Editing a nanobody against a putative bacterial transcriptional regulator

The target is a putative transcriptional regulator from bacteria, possibly a single domain of it: MIKCHLSRLMGERKLKIIDVARGSGVPRHMVAKLYYETAKRIDLETIDRLCRFFNCQVGDLFEYIPEKHTDKQDETNQR

The starting nanobody, numbered sequentially along its chain, is: QVQLVESGGGSVQPGESLRLSCQASGRSIRSFYMAWYRQAPGKQRELVARIIRESFINYGDSAWGRFTISRDNTRNTVYLQMTSLNVEDTAVYYCNGERVDDDDDVPAEDYWGRGTQVTVSS

The two are predicted to dock like this:
């Protein structure tokens, strides 16, 4: 899965959604989707604007997290 | 009402430094986004640097690594320290204050100074 770190970056800097929207030019609703992690798509321009605003790299905004392996837990519960 | 008055502009040679000051009066700038913008002849106004909330700084492309914005809430003043100036930095520099309300339905308020000229020429 892809983890979006926008909420952490904002929390570290004591920023609200409106601060990011006004400062980056990204529409407020898109900032909210990234903050609440409900976005499924993102334009490269939006990534560019956010990286400029935070002075960060793409890898600071998004992290790939490999899927967890839970099959052994289910087998154990069966006995 | 807020009034913003810029000072510290002038003529310098390439490679030199200038420090701009923006004195605010009327209200405390503590709750404002404070920023510097600049406009060269025939160009659009562009962001130089902005302070958001307590201390988050948002730099424009042209200022990266050379300019520093700071704020003294006790003196109600914002500064722009400019170093390694070049001829492309020639512009009128404007102080900007935007009132920010935590209730996002309140209209934003913008205040602008009259600007101070910075000229860099050899």

All structures and binding effects here are inferred by computation, not measured.

1. According to the structural model, F56Y in CDR2 leaves binding to the target essentially unaffected. The edit adds a hydroxyl to an aromatic ring, but neither version of the binder can be placed reliably on the target, so there are no contacts to compare. The starting design remains the current lead.

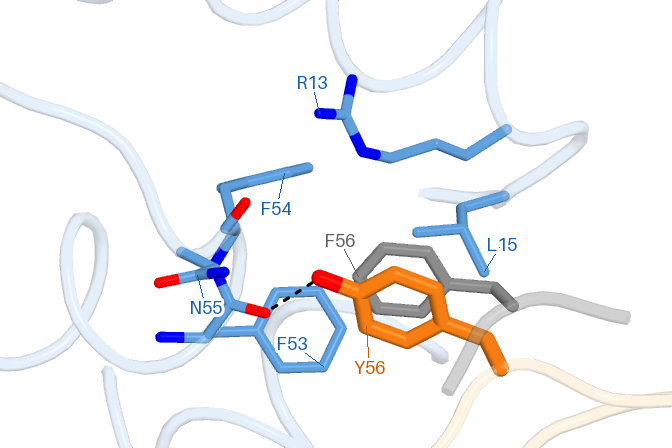
Binder edit F56Y, with the old side chain in gray, the new one in orange and target residues R13, L15, F53, F54 and N55 in blue. In every panel, a dashed line is a polar contact in that particular model; the discussion ignores those that don't recur across predictions.

2. The pairing of F56L in CDR2 with D102W in CDR3 appears to impair predicted binding. One loop gives up an aromatic ring, while the other trades a negative charge for a bulky indole. With no dependable binding mode before or after, contacts cannot explain the drop, and neither edit is kept.

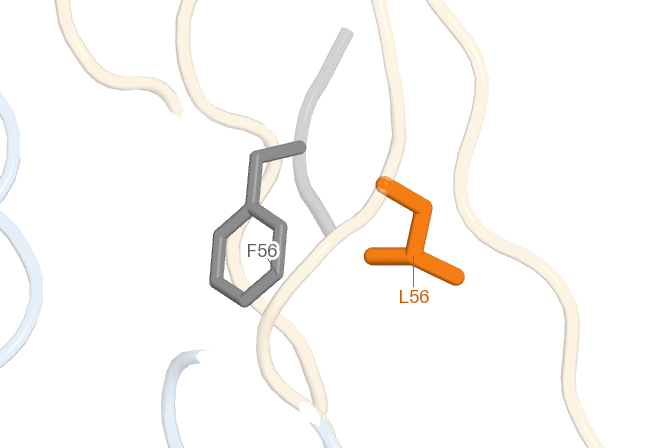
F56L, with the old binder laid onto the new pose and no target residue near enough to draw.

3. With Y33R in CDR1 and I52F in CDR2, the modelled hold of the binder on the target is about the same. Adding a positive charge and enlarging a hydrophobic side chain leaves the placement of the nanobody unresolved, so the current lead stays.

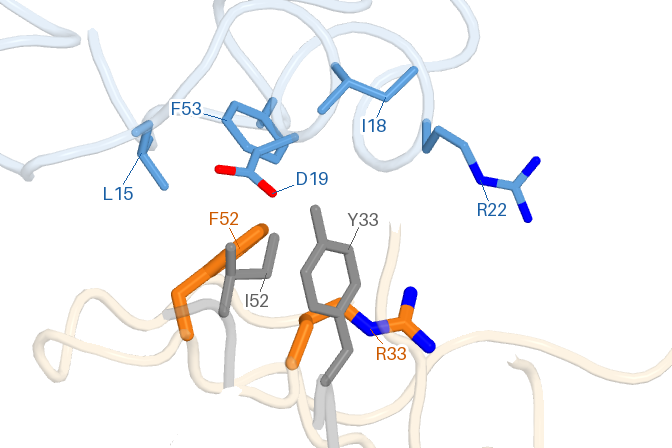
Y33R and I52F, shown with target L15, I18, D19, R22 and F53.

4. It would seem that R50Y in CDR2 plus D102I in CDR3 leaves predicted affinity lower. Both edits replace charged side chains with more hydrophobic ones. The docking is too uncertain to say which is costly, and both are dropped.

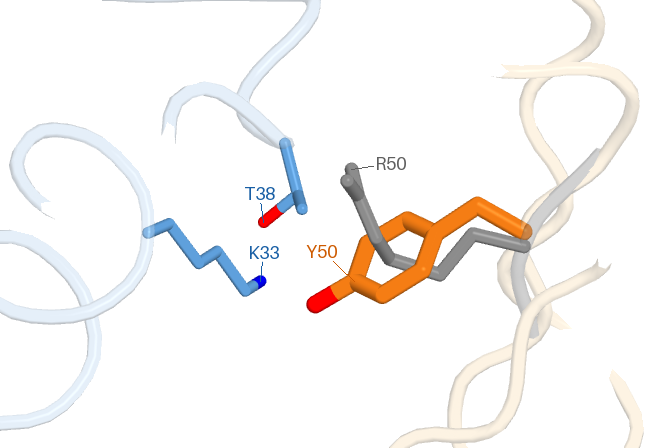
R50Y, with the old binder laid onto the new pose and target K33 and T38 drawn.

5. Judged against the current lead, R50S in CDR2 with E98D in CDR3 confers diminished predicted binding. Serine removes a long cationic side chain, and aspartate shortens an acidic one. This step and the previous one both remove binder R50, but each has a second edit and no trustworthy geometry, so the cause stays open.

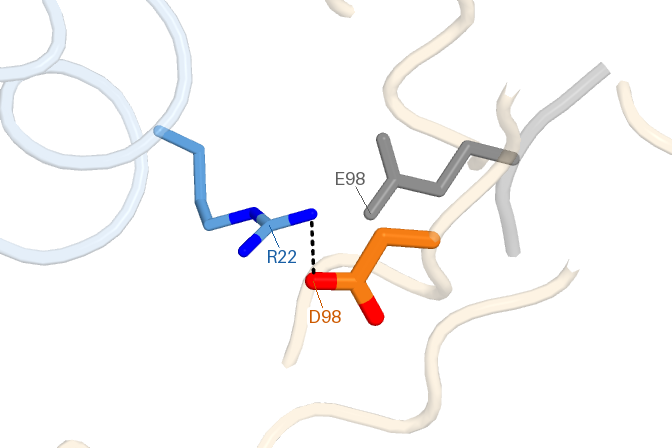
E98D, shown with target R22.

6. According to the structural model, Y33W in CDR1 together with N58Q in CDR2 greatly increases binding. The nanobody now takes up a defined position. Binder W33 lies against D19, R22 and G23 on a target helix and hydrogen bonds to D19. Binder Q58 rests on target F53 and hydrogen bonds to its backbone. Plausibly the broad indole fills the space over the glycine, while glutamine's extra methylene brings its amide within reach of the main chain. The credit cannot be divided, and both edits enter the current lead.

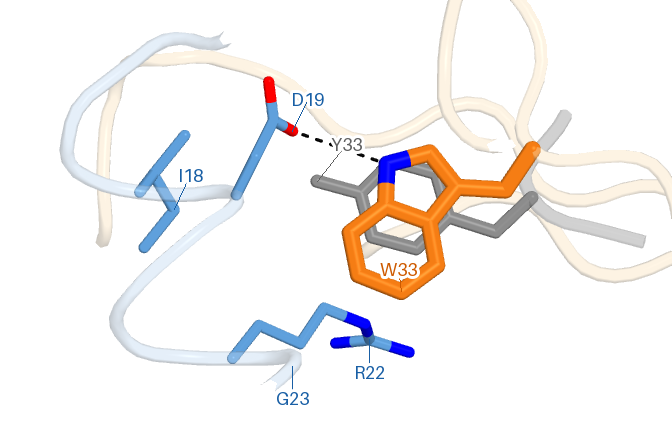
Y33W, shown with target I18, D19, R22 and G23.

7. Combining I52L in CDR2 with D101I in CDR3 appears to have no real effect on computed binding. Binder I52 touches target L15, D19 and F53, and leucine keeps only the hydrophobic partners. Position 101 just grazes target I18 either way. Elsewhere, binder D102 switches its salt bridge from target K16 to R28 and picks up I18, while binder R53 escapes the like charge of K16. These shifts may offset one another, and the edits are not kept.

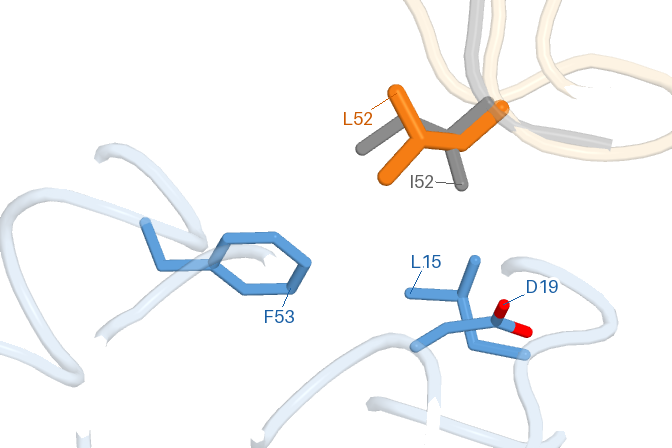
I52L, shown with target L15, D19 and F53.

8. It would seem that R53T in CDR2 with V100T in CDR3 leaves predicted affinity far lower. In the current lead, binder R53 forms a salt bridge with target D19, despite sitting near the positive K16, and binder V100 nestles against target I18 and R22. The variant has no reliable placement. Threonine cannot supply the ion pair at 53, and at 100 it puts a hydroxyl where a methyl was. Either change could account for the loss.

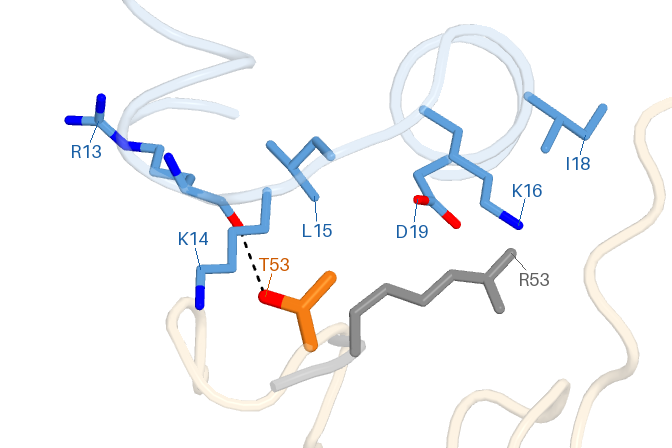
R53T, shown with target residues including K16, I18 and D19.

9. With S55Q in CDR2 and D102Y in CDR3, the predicted hold on the target is essentially unchanged. Binder S55 only brushes target R13, whereas glutamine lies along R13 and K14 and hydrogen bonds to the backbone of E12. Binder Y102 exchanges the aspartate's salt bridge to target K16 for a backbone hydrogen bond with R28, and binder Q58 loses its packing against target F53. Gains and losses seem to balance, so the current lead stands.

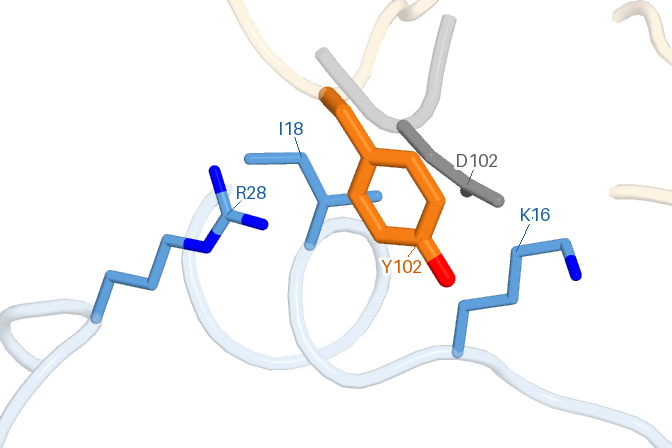
D102Y, shown with target K16, I18 and R28.

10. Judged against the current lead, F56R confers greatly diminished binding in the model. Binder F56 sits against target R13, L15, F53 and F54, a largely hydrophobic patch with a positive charge alongside. With arginine there, the binder no longer docks convincingly. The likely reason is that the patch loses its aromatic partner and receives a cation next to R13.

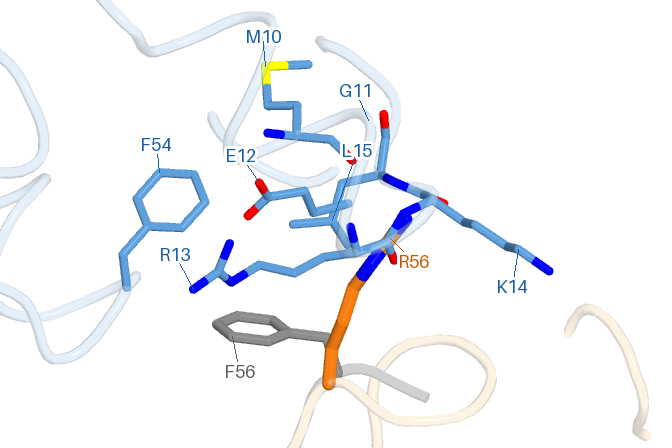
F56R, with the variant laid onto the earlier design's pose and target residues including R13, K14, L15 and F54.

11. According to the structural model, R53H with D101T decreases binding. Binder H53 still touches target D19, but a hydrogen bond replaces arginine's salt bridge, and T101 remains on the fringe of target I18. Binder W33 also loses its hydrogen bond to D19, binder I52 its contact with target L15, and binder E54 its salt bridge to target K14. New contacts from binder Q58, D61 and W64 to target G23, R52 and N55, respectively, suggest that the nanobody has shifted, apparently without making up the loss.

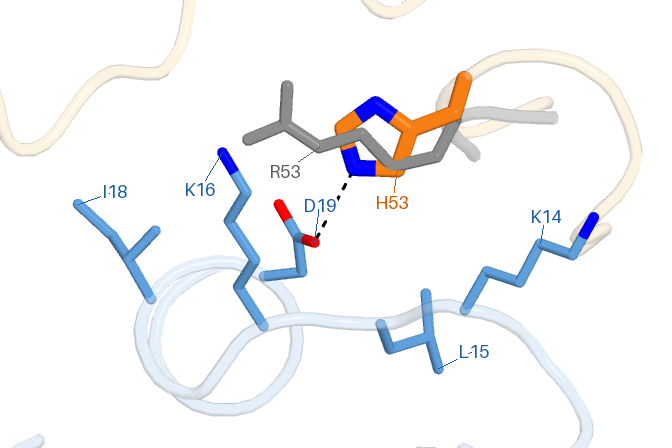
R53H, shown with target K14, L15, K16, I18 and D19.

12. S55E appears to improve predicted binding. Where serine hardly reaches target R13, glutamate lies against K14 in a target loop and forms a salt bridge with it. Binder E54 gives up its own bridge to that lysine, so position 55 may simply be the better place from which to reach it. Binder R53 also gains packing against target K16, and binder D102 a backbone hydrogen bond with target R28. As the only edit in this step, S55E earns the credit and joins the current lead.

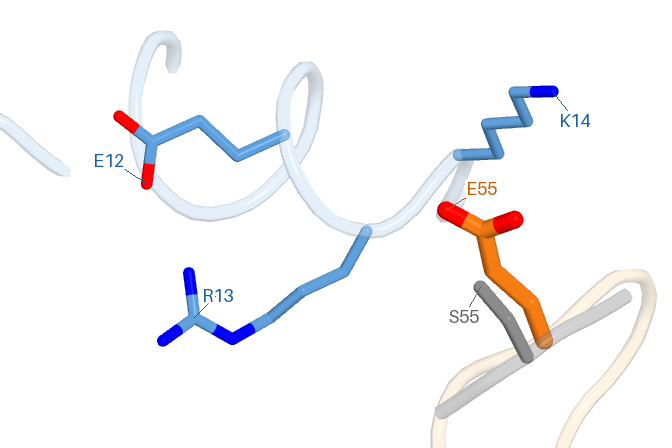
S55E, shown with target E12, R13 and K14.

13. With R53Y, the modelled hold of the binder on the target loosens sharply. Arginine rests against target K16 and D19 and pairs with the charge of D19, while the tyrosine variant finds no dependable position. This step isolates binder position 53. Taken with the threonine and histidine variants, it suggests that the salt bridge is worth more than any relief from repulsion by K16.

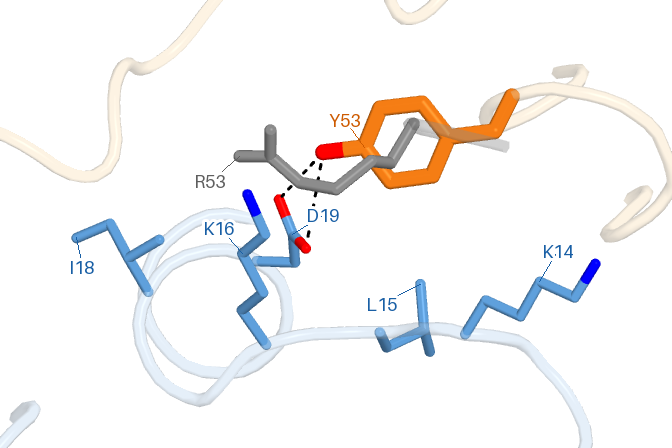
R53Y, shown with target K14, L15, K16, I18 and D19.

14. It would seem that F56L in CDR2 with D104G in CDR3 leaves expected affinity much lower. Leucine offers less flat surface than phenylalanine to target R13, L15, F53 and F54. Glycine removes the packing and salt bridge between binder D104 and target R28, and may make the loop more flexible. The binding mode becomes uncertain, and the two effects cannot be separated.

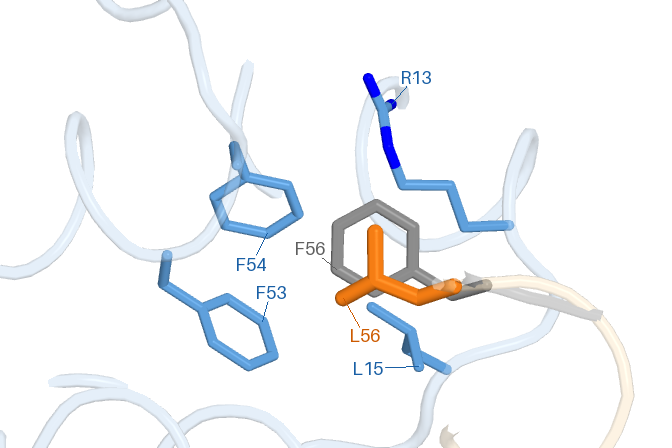
F56L, shown with target R13, L15, F53 and F54.

15. Judged against the current lead, F56L with D102N confers much weaker predicted binding. Again the variant cannot be placed reliably. Binder D102 touches target K16 and has a backbone hydrogen bond with R28, both of which asparagine could in principle keep. Since position 102 loses its charge in step 9 without a net penalty, suspicion falls on F56L, although it is not tested alone.

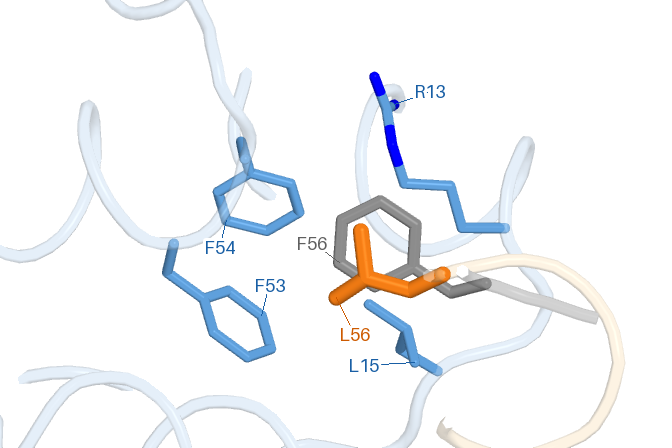
F56L, with target R13, L15, F53 and F54 drawn.

16. According to the structural model, F56Y with D101Y increases binding. Binder Y56 keeps the ring's packing against target R13, L15, F53 and F54 and adds hydrogen bonds to the backbone of F53 and F54. Binder Y101, like the aspartate before it, only skims target I18. The contacts point toward the new hydroxyl at 56, but a contribution from Y101 cannot be excluded, and both edits are carried forward. F56Y makes no difference in step 1, perhaps because the hydroxyl helps only once the ring is held in place.

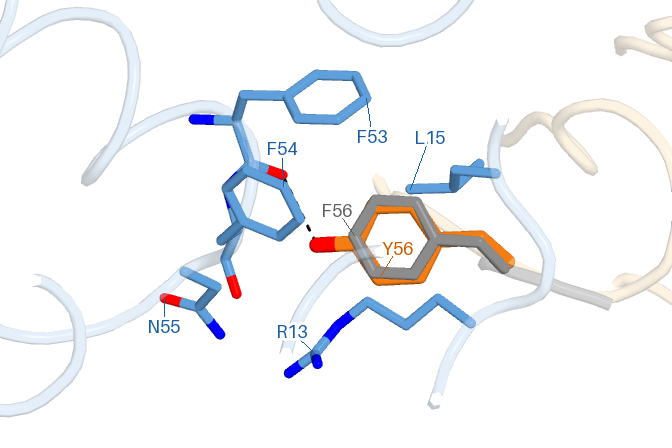
F56Y, shown with target R13, L15, F53, F54 and N55.

17. The CDR3 pair D102E and D105Y appears to have no appreciable effect on modelled binding. Binder E102 retains the contact with target K16 and the backbone hydrogen bond with R28, while its salt bridge moves from R28 to K16, seemingly an even trade. Binder position 105 makes no consistent contact as either residue. Neither edit is kept.

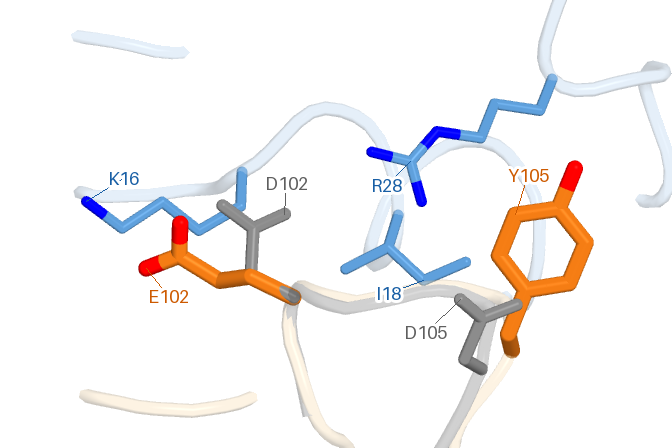
D102E and D105Y, shown with target K16, I18 and R28.

18. With D104E, the computed hold on the target is about the same. The longer acid still lies against target R28 but loses aspartate's salt bridge to it. That ion pair may add little, or a nearby negative charge may be enough. The current lead keeps D104.

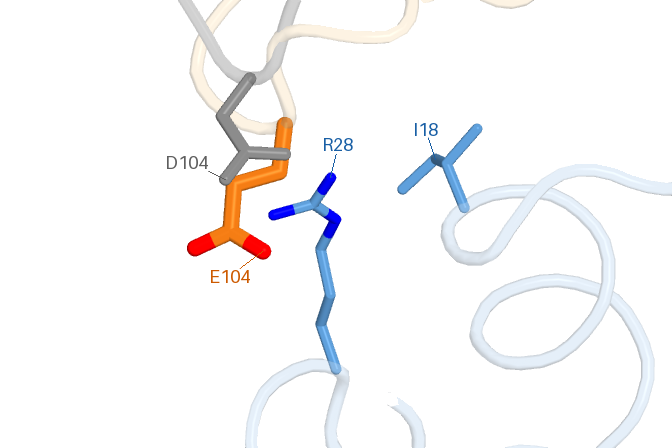
D104E, shown with target I18 and R28.

19. It would seem that E98L with D104E, both in CDR3, leaves predicted affinity roughly where it was. Binder L98 replaces a salt bridge to target R22 with packing against the same residue, and this time binder E104 keeps both the packing and the bridge to target R28. Nonpolar contact with R22 may compensate for the lost charge pair. The edits are not adopted.

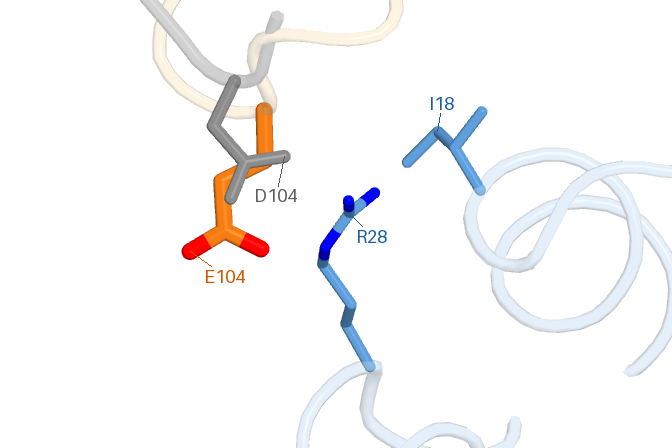
D104E, with target I18 and R28 drawn.

The best design overall comes from step 16 and carries Y33W, S55E, F56Y, N58Q and D101Y. It is predicted to bind far better than the start, with moderate confidence in the modelled interface.

Its sequence is: QVQLVESGGGSVQPGESLRLSCQASGRSIRSFWMAWYRQAPGKQRELVARIIREEYIQYGDSAWGRFTISRDNTRNTVYLQMTSLNVEDTAVYYCNGERVYDDDDVPAEDYWGRGTQVTVSS

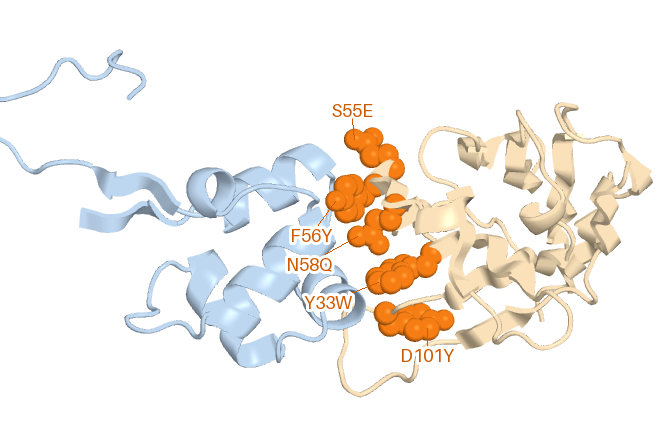
The whole final complex, with the target in pale blue, the binder in pale orange and side chains that differ from the start as orange spheres.

The predictions favor a binder that covers the target's hydrophobic patch and answers the charges around it, mainly through CDR2. That means an aromatic ring at binder position 56 against target R13, L15, F53 and F54, with tyrosine able to bond to the backbone as well, and an aliphatic residue at 52 alongside. It also means arginine at binder position 53 for target D19 and glutamate at 55 for target K14. Binder W33 and Q58 are favored as a pair, the first on the target helix at D19, R22 and G23 and the second at the backbone of target F53.

CDR3 looks more forgiving. Binder V100 lies against target I18 and R22, and binder E98, D102 and D104 face the target's basic K16, R22 and R28, yet several variants at those acidic positions are predicted to bind about as well. Binder positions 101 and 105 hardly engage the target. The predictions argue most clearly against replacing binder R53 or removing the ring at 56. V100T and D104G also deserve caution, though each is seen only alongside one of those changes.